Side-chain swaps in a minibinder against an HD domain-containing protein

The target is an HD domain-containing protein from Bacillota.

Target sequence: MVSSALLLQDMAVYNAPDVRRVNHALKVYGFACMLGKSENLPEKEQLTLEFAAALHDIGIHAAEQKYGSSAGPYQEKEGPAIAREMLEKRGVSPEMTARVCQLIGRHHTYTNIDGQDCQLLIEADFLVNLDEDGASKETVQNVRKNIFRSTSGKTLLDALFL

Starting binder sequence: RRRRDDDDDDDEKIIKEIRKFSKEELINELQYYGVVLDDDEIKKGKYTKEELVELYREYLRRRRRRR

Here is the predicted structure of the unmutated complex.
């Protein structure tokens, strides 16, 4: 049976020796778990969110190597194929694999966010990125307005940054 | 040779790269950095690419003043 822990291990091995990247993914995974549970996601959506969070940055090294940049569009271009191979190797169902890959391919796309799982993944990623990037309170407030929609995500953002 | 001139050159290199993005991709990048955009203008497609590039340029100038 596939677990988030096994995919996190696969992610860590894939990114080795980039410990900083691994730690970032672990932090996003933790927030995604919190948000999904707090928002009462159905079990399948919760697992989909967890898998996507574990693998969401898997395209960064490929993007850097291919384009010289890991900007959002490049990550979204490169990540899904890598994630698909990992998920298929672990026997994740075709339906869940397709959704996880879709989430990864849109995790930096904020126009027309499609689905609660995608929304919570994006919010989890920001909860980590805003800290790692040293965002000002003004930046945090703007991201809150632009991006955050969930009650749980806003509550955590306010408590941690505002 | 002042820091200010060097920073402007670095910004222009970044701007050249982001000009390769579509309007939607530029909107996403701006939102990632916390630049406030009008949701109705986004939905109606009323932002021009040059307006989005100028907003990004303003963001880069503000980022340099962070410290």
């Amino acid at each position: 049976m596939v677990s988030s822990a096994l995919l996190l291990q696969d992610m860590a091995v894939y990114n080795a020796p980039d410990v900083r990247r691994v730690n970032h993914a672990l932090k996003v995974y933790g927030f995604a778990c919190m948000l999904g549970k707090s928002e009462n996601l159905p079990e399948k959506e919760q697992l989909t969110l967890e898998f996507a969070a574990a693998l969401h940055d898997i395209g960064i090294h490929a993007a850097e190597q291919k384009y010289g940049s890991s900007a959002g569009p490049y990550q979204e271009k490169e990540g899904p194929a890598i994630a698909r191979e990992m998920l298929e190797k672990r026997g994740v169902s075709p339906e869940m694999t397709a959704r996880v890959c879709q989430l990864i391919g849109r995790h930096h796309t904020y126009t027309n966010i499609d689905g609660q799982d995608c929304q919570l993944l994006i919010e989890a990623d920001f909860l980590v990125n805003l800290d790692e990037d040293g965002a000002s309170k003004e930046t945090v407030q703007n991201v809150r307005k632009n991006i955050f929609r969930s009650t749980s995500g806003k509550t955590l953002l306010d408590a941690l940054f505002l | 040779r002042r820091r200010r001139d060097d920073d402007d050159d670095d910004d222009e290199k970044i701007i050249k790269e982001i000009r390769k993005f579509s309007k939607e991709e530029l909107i996403n990048e701006l939102q990632y950095y916390g630049v406030v955009l009008d949701d109705d203008e986004i939905k109606k497609g009323k932002y021009t690419k040059e307006e989005l590039v100028e907003l990004y340029r303003e963001y880069l100038r503000r980022r340099r003043r962070r410290r």

All structures and outcomes here are computed predictions, and none comes from a measured affinity.

The first trial is Y33->N, in binder helix 3, where the tyrosine only grazes target T139. The binder ends up with weaker predicted binding, and the starting sequence remains the working design. The asparagine grazes T139 too, so the contacts do not explain the loss. Asparagine's poor fit to helices may play a part.

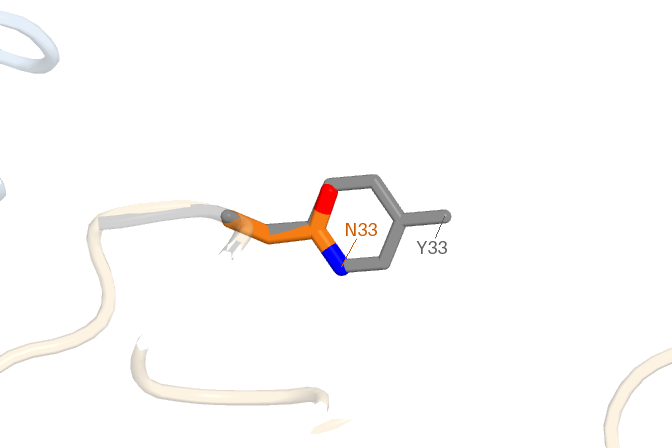
Y33->N, with no target residue near enough to draw, in the close-up colours of gray for the old side chain, orange for the new and blue for the target. In every panel, a dashed line is a polar contact in that particular model; the text follows the consensus of the predictions, so the two can differ.

Trial 2 is R62->K, in binder helix 5, where the arginine has no lasting contact with the target. With this variant, the binder is predicted to bind much as before, and the swap is set aside. The lysine forms a salt bridge with target E138, but an exposed charge pair may gain little over being surrounded by water.

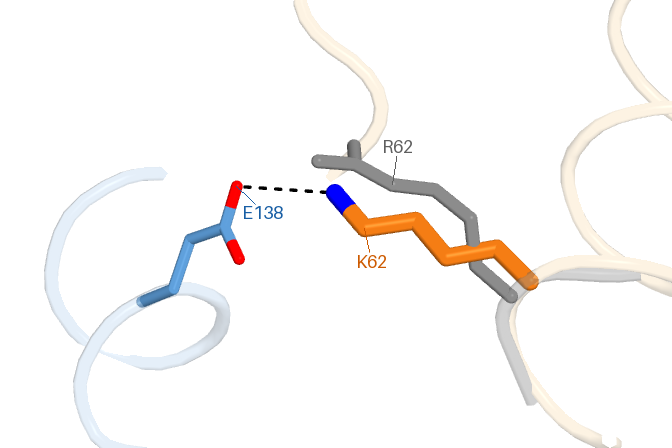
R62->K, shown with target E138.

Trial 3, E17->R, reverses the charge of a binder helix 2 residue that brushes target Y74. Compared with the working design, it produces equivalent predicted binding and is not kept. The arginine lies against target S69 and Y74, contact that seems too peripheral to matter.

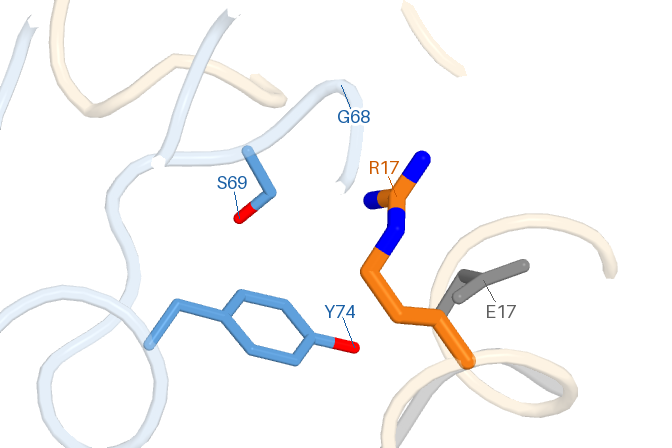
E17->R, shown with target G68, S69 and Y74.

Trial 4 is G45->N, at a binder loop glycine with no regular target contact. The effect on computed binding is neutral, so the glycine stays. The asparagine finds no partner on the target either, which probably explains the result.

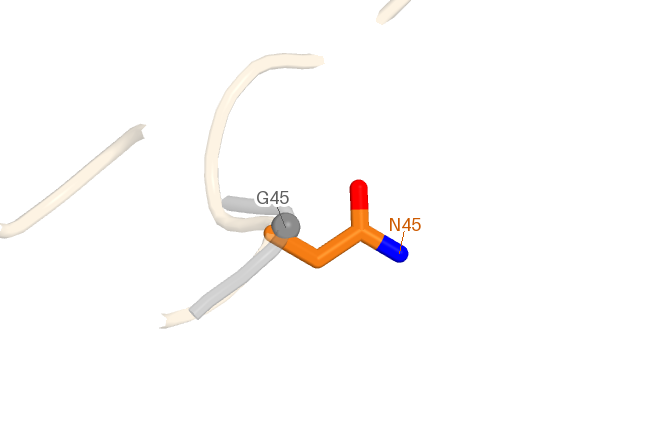
G45->N, with no target residue near enough to draw.

Trial 5 is V36->D, in the loop after binder helix 3, where the valine rests against target N142. The swap strengthens predicted binding and enters the working design. The aspartate keeps the N142 contact and adds a salt bridge with target K145. Elsewhere, binder Q31 gains contact with target I147, and the backbone of binder V35 loses its hydrogen bond to target N146. The likely benefit is that a short acidic side chain suits this polar stretch of target helix and pairs with its lysine.

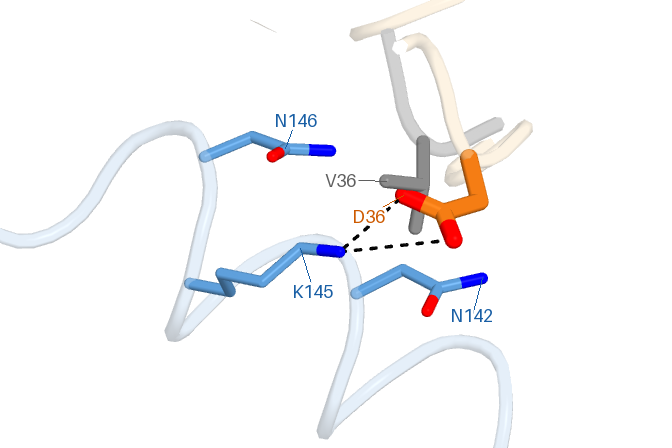
V36->D, shown with target N142, K145 and N146.

Trial 6, F21->W, enlarges a binder loop ring that sits against target A71, P73 and Y74. The binder ends up binding about as well as before in the prediction, and F21 stays. Tryptophan covers the same residues and adds a hydrogen bond to Y74, but binder N28 loses its packing against target Y110, as does binder E29 against P73. The gain and the losses may cancel.

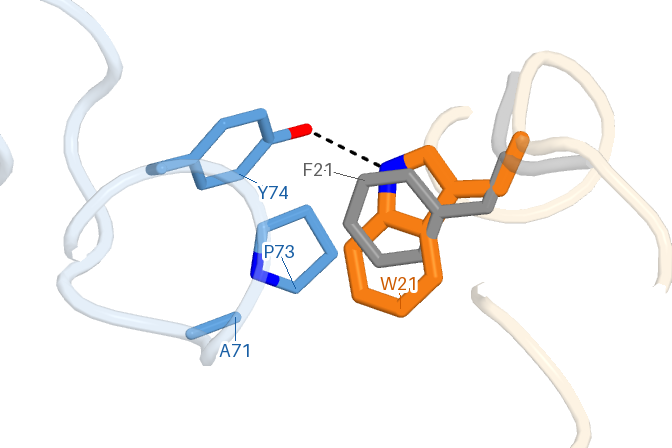
F21->W, shown with target A71, P73 and Y74.

Trial 7 is D36->T, replacing the binder aspartate that touches target N142 and pairs with target K145. With threonine in place, the binder is predicted to bind far more loosely, so D36 stays. Threonine hydrogen-bonds to N142 but cannot form the salt bridge. Since both valine and threonine do worse than aspartate, the charge is probably what counts, though their branched shape could also suit the loop less well.

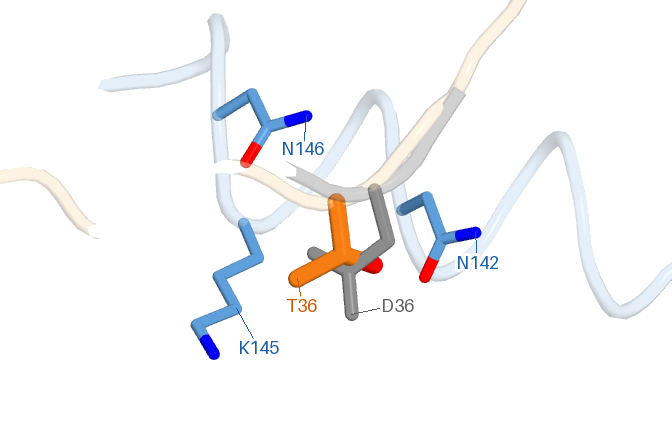
D36->T, shown with target N142, K145 and N146.

Trial 8 is D39->M, in binder helix 4, where the aspartate makes no persistent target contact. Against the working design, it produces tighter predicted binding and is carried forward alongside D36. The methionine settles against target N146. A longer, uncharged side chain plausibly covers surface that the short, water-loving aspartate leaves open.

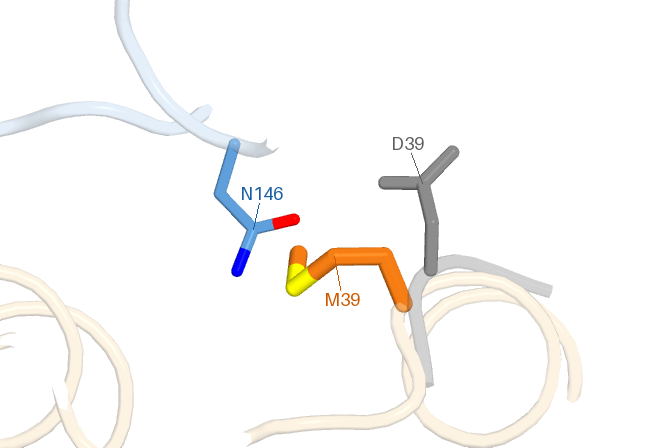
D39->M, shown with target N146.

Trial 9 is Y32->D, in binder helix 3, where the tyrosine nestles among target H108, Y110, F126 and N129. The effect on predicted binding is a large reduction, and the swap is dropped. The aspartate hydrogen-bonds to H108 and Y110 and still touches Y110, but F126 and N129 are out of contact. The binder shifts on the target, and its N28 no longer packs against Y110. This largely aromatic site seems to need a ring, and partly burying a charge there is probably costly.

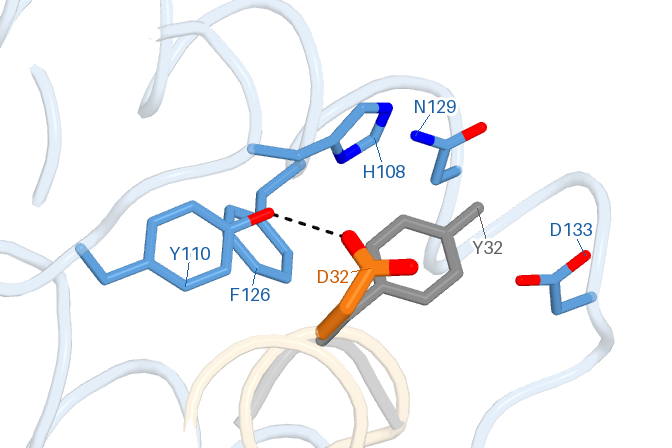
Y32->D, shown with target H108, Y110, F126, N129 and D133.

Trial 10 is E25->H, at a binder helix 3 glutamate that leans on target P73. The swap sharply weakens predicted binding and is not kept. Histidine still touches P73, but binder E29 loses both its own P73 contact and its hydrogen bond to the backbone of target G72, while binder Y32 loses contact with target Y110. Y32 gains a hydrogen bond to target D133, and binder R66 a salt bridge with target E138, apparently without compensating. The stiffer ring may disturb how the helix seats.

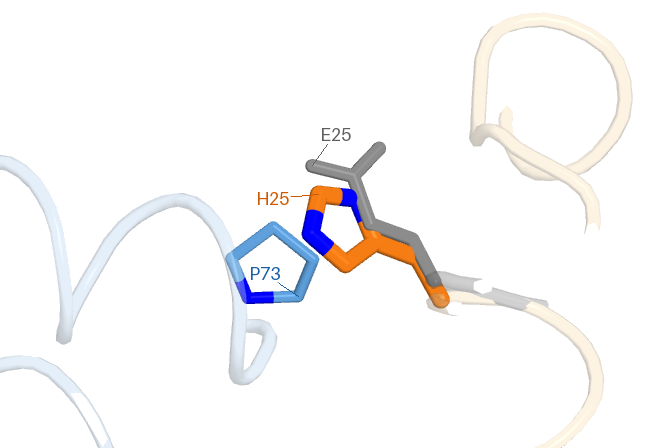
E25->H, shown with target P73.

Trial 11, Y33->R, returns to the binder tyrosine that skims target T139. The binder ends up with about the same predicted binding, and Y33 stays. Arginine skims T139 as well, while binder R62 gains a salt bridge with target E138 and binder E29 loses contact with target P73. Taken with the asparagine result, this suggests that a large side chain comfortable in a helix matters more here than any particular target contact.

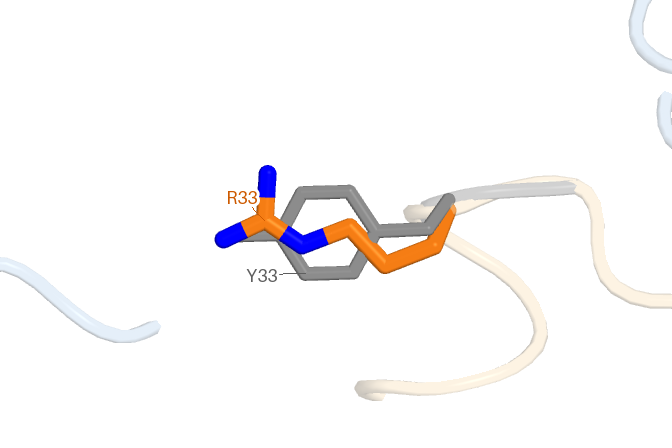
Y33->R, with no target residue near enough to draw.

Trial 12 is Q31->L, in binder helix 3, where the glutamine lies against target Y110 and I147. With leucine, the binder is predicted to hold the target more tightly, and L31 joins D36 and M39 in the working design. The leucine contacts Y110 and N146, and the backbone of binder L37 gains a hydrogen bond to N146. A nonpolar side chain likely suits the face of Y110 better than an amide, and it may help the following loop settle.

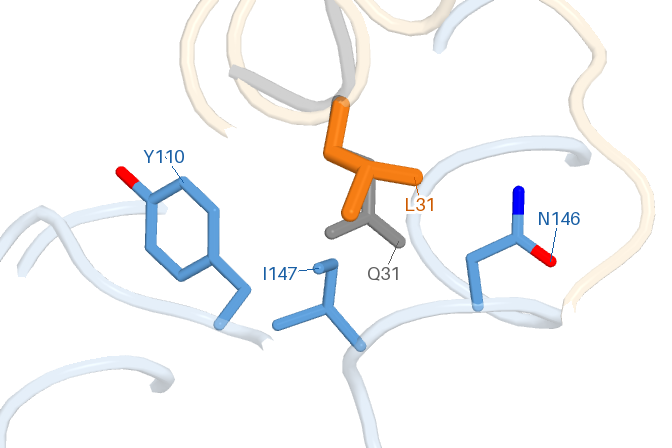
Q31->L, shown with target Y110, N146 and I147.

Trial 13 is V53->I, at a binder helix 5 valine that does not engage the target. It produces predicted binding equivalent to the working design's and is set aside. Isoleucine also stays clear of the target, as expected for so conservative a change. The backbone hydrogen bond from binder L37 to target N146 disappears without evident cost, so that bond alone is probably not decisive.

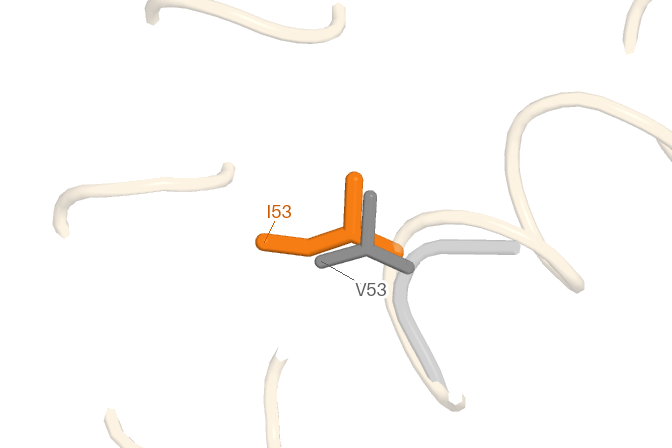
V53->I, with no target residue near enough to draw.

Trial 14 is L37->H, at the binder loop residue whose backbone hydrogen-bonds to target N146. The effect on computed binding is a steep drop, and L37 stays. The backbone now bonds to target K145 instead, and binder D36 loses its salt bridge with that lysine. Binder E29 also loses contact with target P73, while binder L31 gains one with target I147. Leucine may hold the loop in a shape that presents D36 to K145.

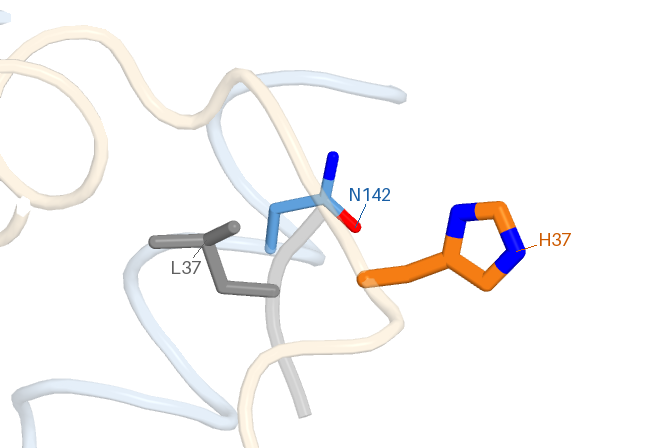
L37->H, shown with target N142.

Trial 15 is Y32->H. In the working design, this binder tyrosine contacts target H108, Y110, F126 and N129 and hydrogen-bonds to target D133. The swap leaves predicted binding essentially unchanged and is not adopted. Histidine sits against H108 and Y110 and hydrogen-bonds to Y110, giving up the other partners. Aspartate also lacks those partners yet fares far worse, which suggests that the key feature is a ring against H108 and Y110, with no negative charge.

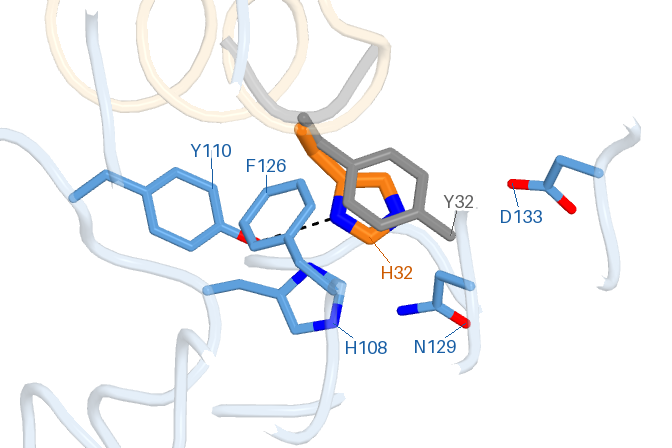
Y32->H, shown with target H108, Y110, F126, N129 and D133.

Trial 16 is V35->Y, at a binder loop valine in glancing contact with target N142 and N146. The binder ends up with poorer predicted binding, so V35 stays. The tyrosine's backbone hydrogen-bonds to N146, but its ring finds no steady partner. The contacts do not account for the loss, though the bulk may be awkward for the loop.

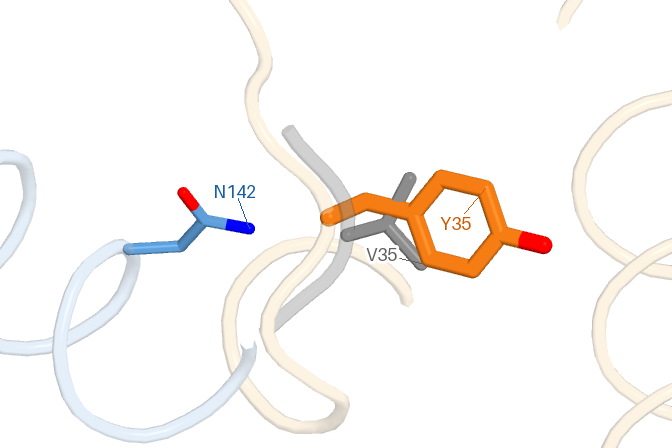
V35->Y, shown with target N142.

Trial 17 is M39->I, at the binder methionine resting on target N146. With this variant, the binder is expected to bind as before, and M39 stays. Isoleucine keeps the contact and adds a backbone hydrogen bond to N146, while the backbone of binder L37 gains one to target K145. Either nonpolar side chain seems able to cover this spot, with little further benefit from the added bonds.

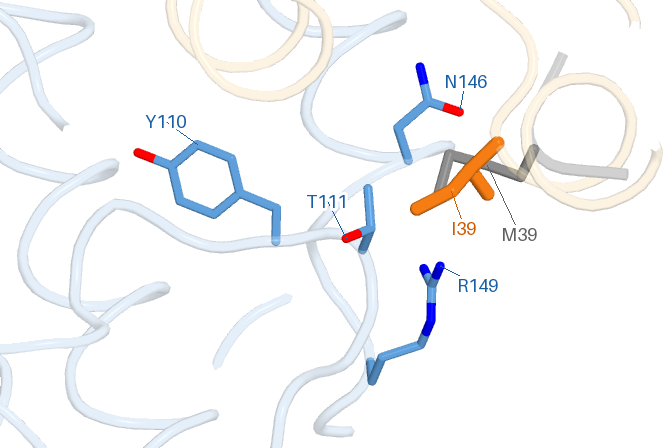
M39->I, shown with target Y110, T111, N146 and R149.

Trial 18 applies E17->R to the current working design, in which the binder glutamate hydrogen-bonds to target Y74. It again produces equivalent predicted binding and is not kept. The arginine trades that bond for contact with target S69 and Y74, and binder R1 gains a salt bridge with target E132. This position appears to tolerate either charge.

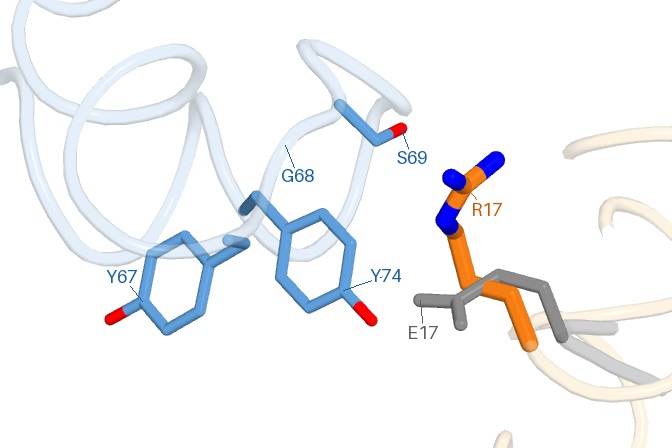
E17->R, shown with target Y67, G68, S69 and Y74.

The best design overall carries Q31->L + V36->D + D39->M. Its predicted binding is far better than that of the starting design, and its interface is modelled with confidence.

Final binder sequence: RRRRDDDDDDDEKIIKEIRKFSKEELINELLYYGVDLDMDEIKKGKYTKEELVELYREYLRRRRRRR

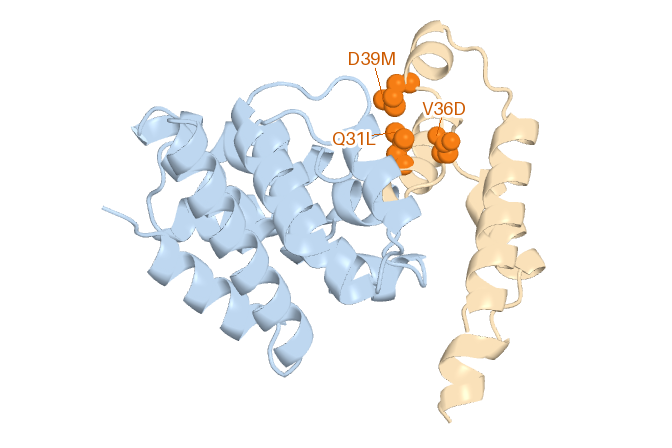
The whole final complex, with the target in pale blue, the binder in pale orange and the side chains that differ from the start as orange spheres.

The predictions favor a binder that lays helix 3 across target P73 and Y110 and runs the following loop along target N142, K145 and N146. They favor a ring at binder position 32, tyrosine or histidine, against target H108 and Y110, with leucine at binder 31 beside Y110. Binder 36 does best as aspartate paired with target K145, and binder 39 as methionine or isoleucine over target N146.

Near target P73, the predictions favor keeping glutamate at binder 25 and accept phenylalanine or tryptophan at binder 21. Binder E24, N28, E29 and G34 supply modelled hydrogen bonds to target T111, Y110, G72 and N142, although no trial tests their replacement.

The swaps to avoid, by these predictions, are above all aspartate at binder 32, histidine at 25 or 37 and threonine at 36, followed by asparagine at 33 and tyrosine at 35. Swaps at binder 17, 45, 53 and 62 make little predicted difference, and an added hydrogen bond or salt bridge does not by itself ensure tighter predicted binding.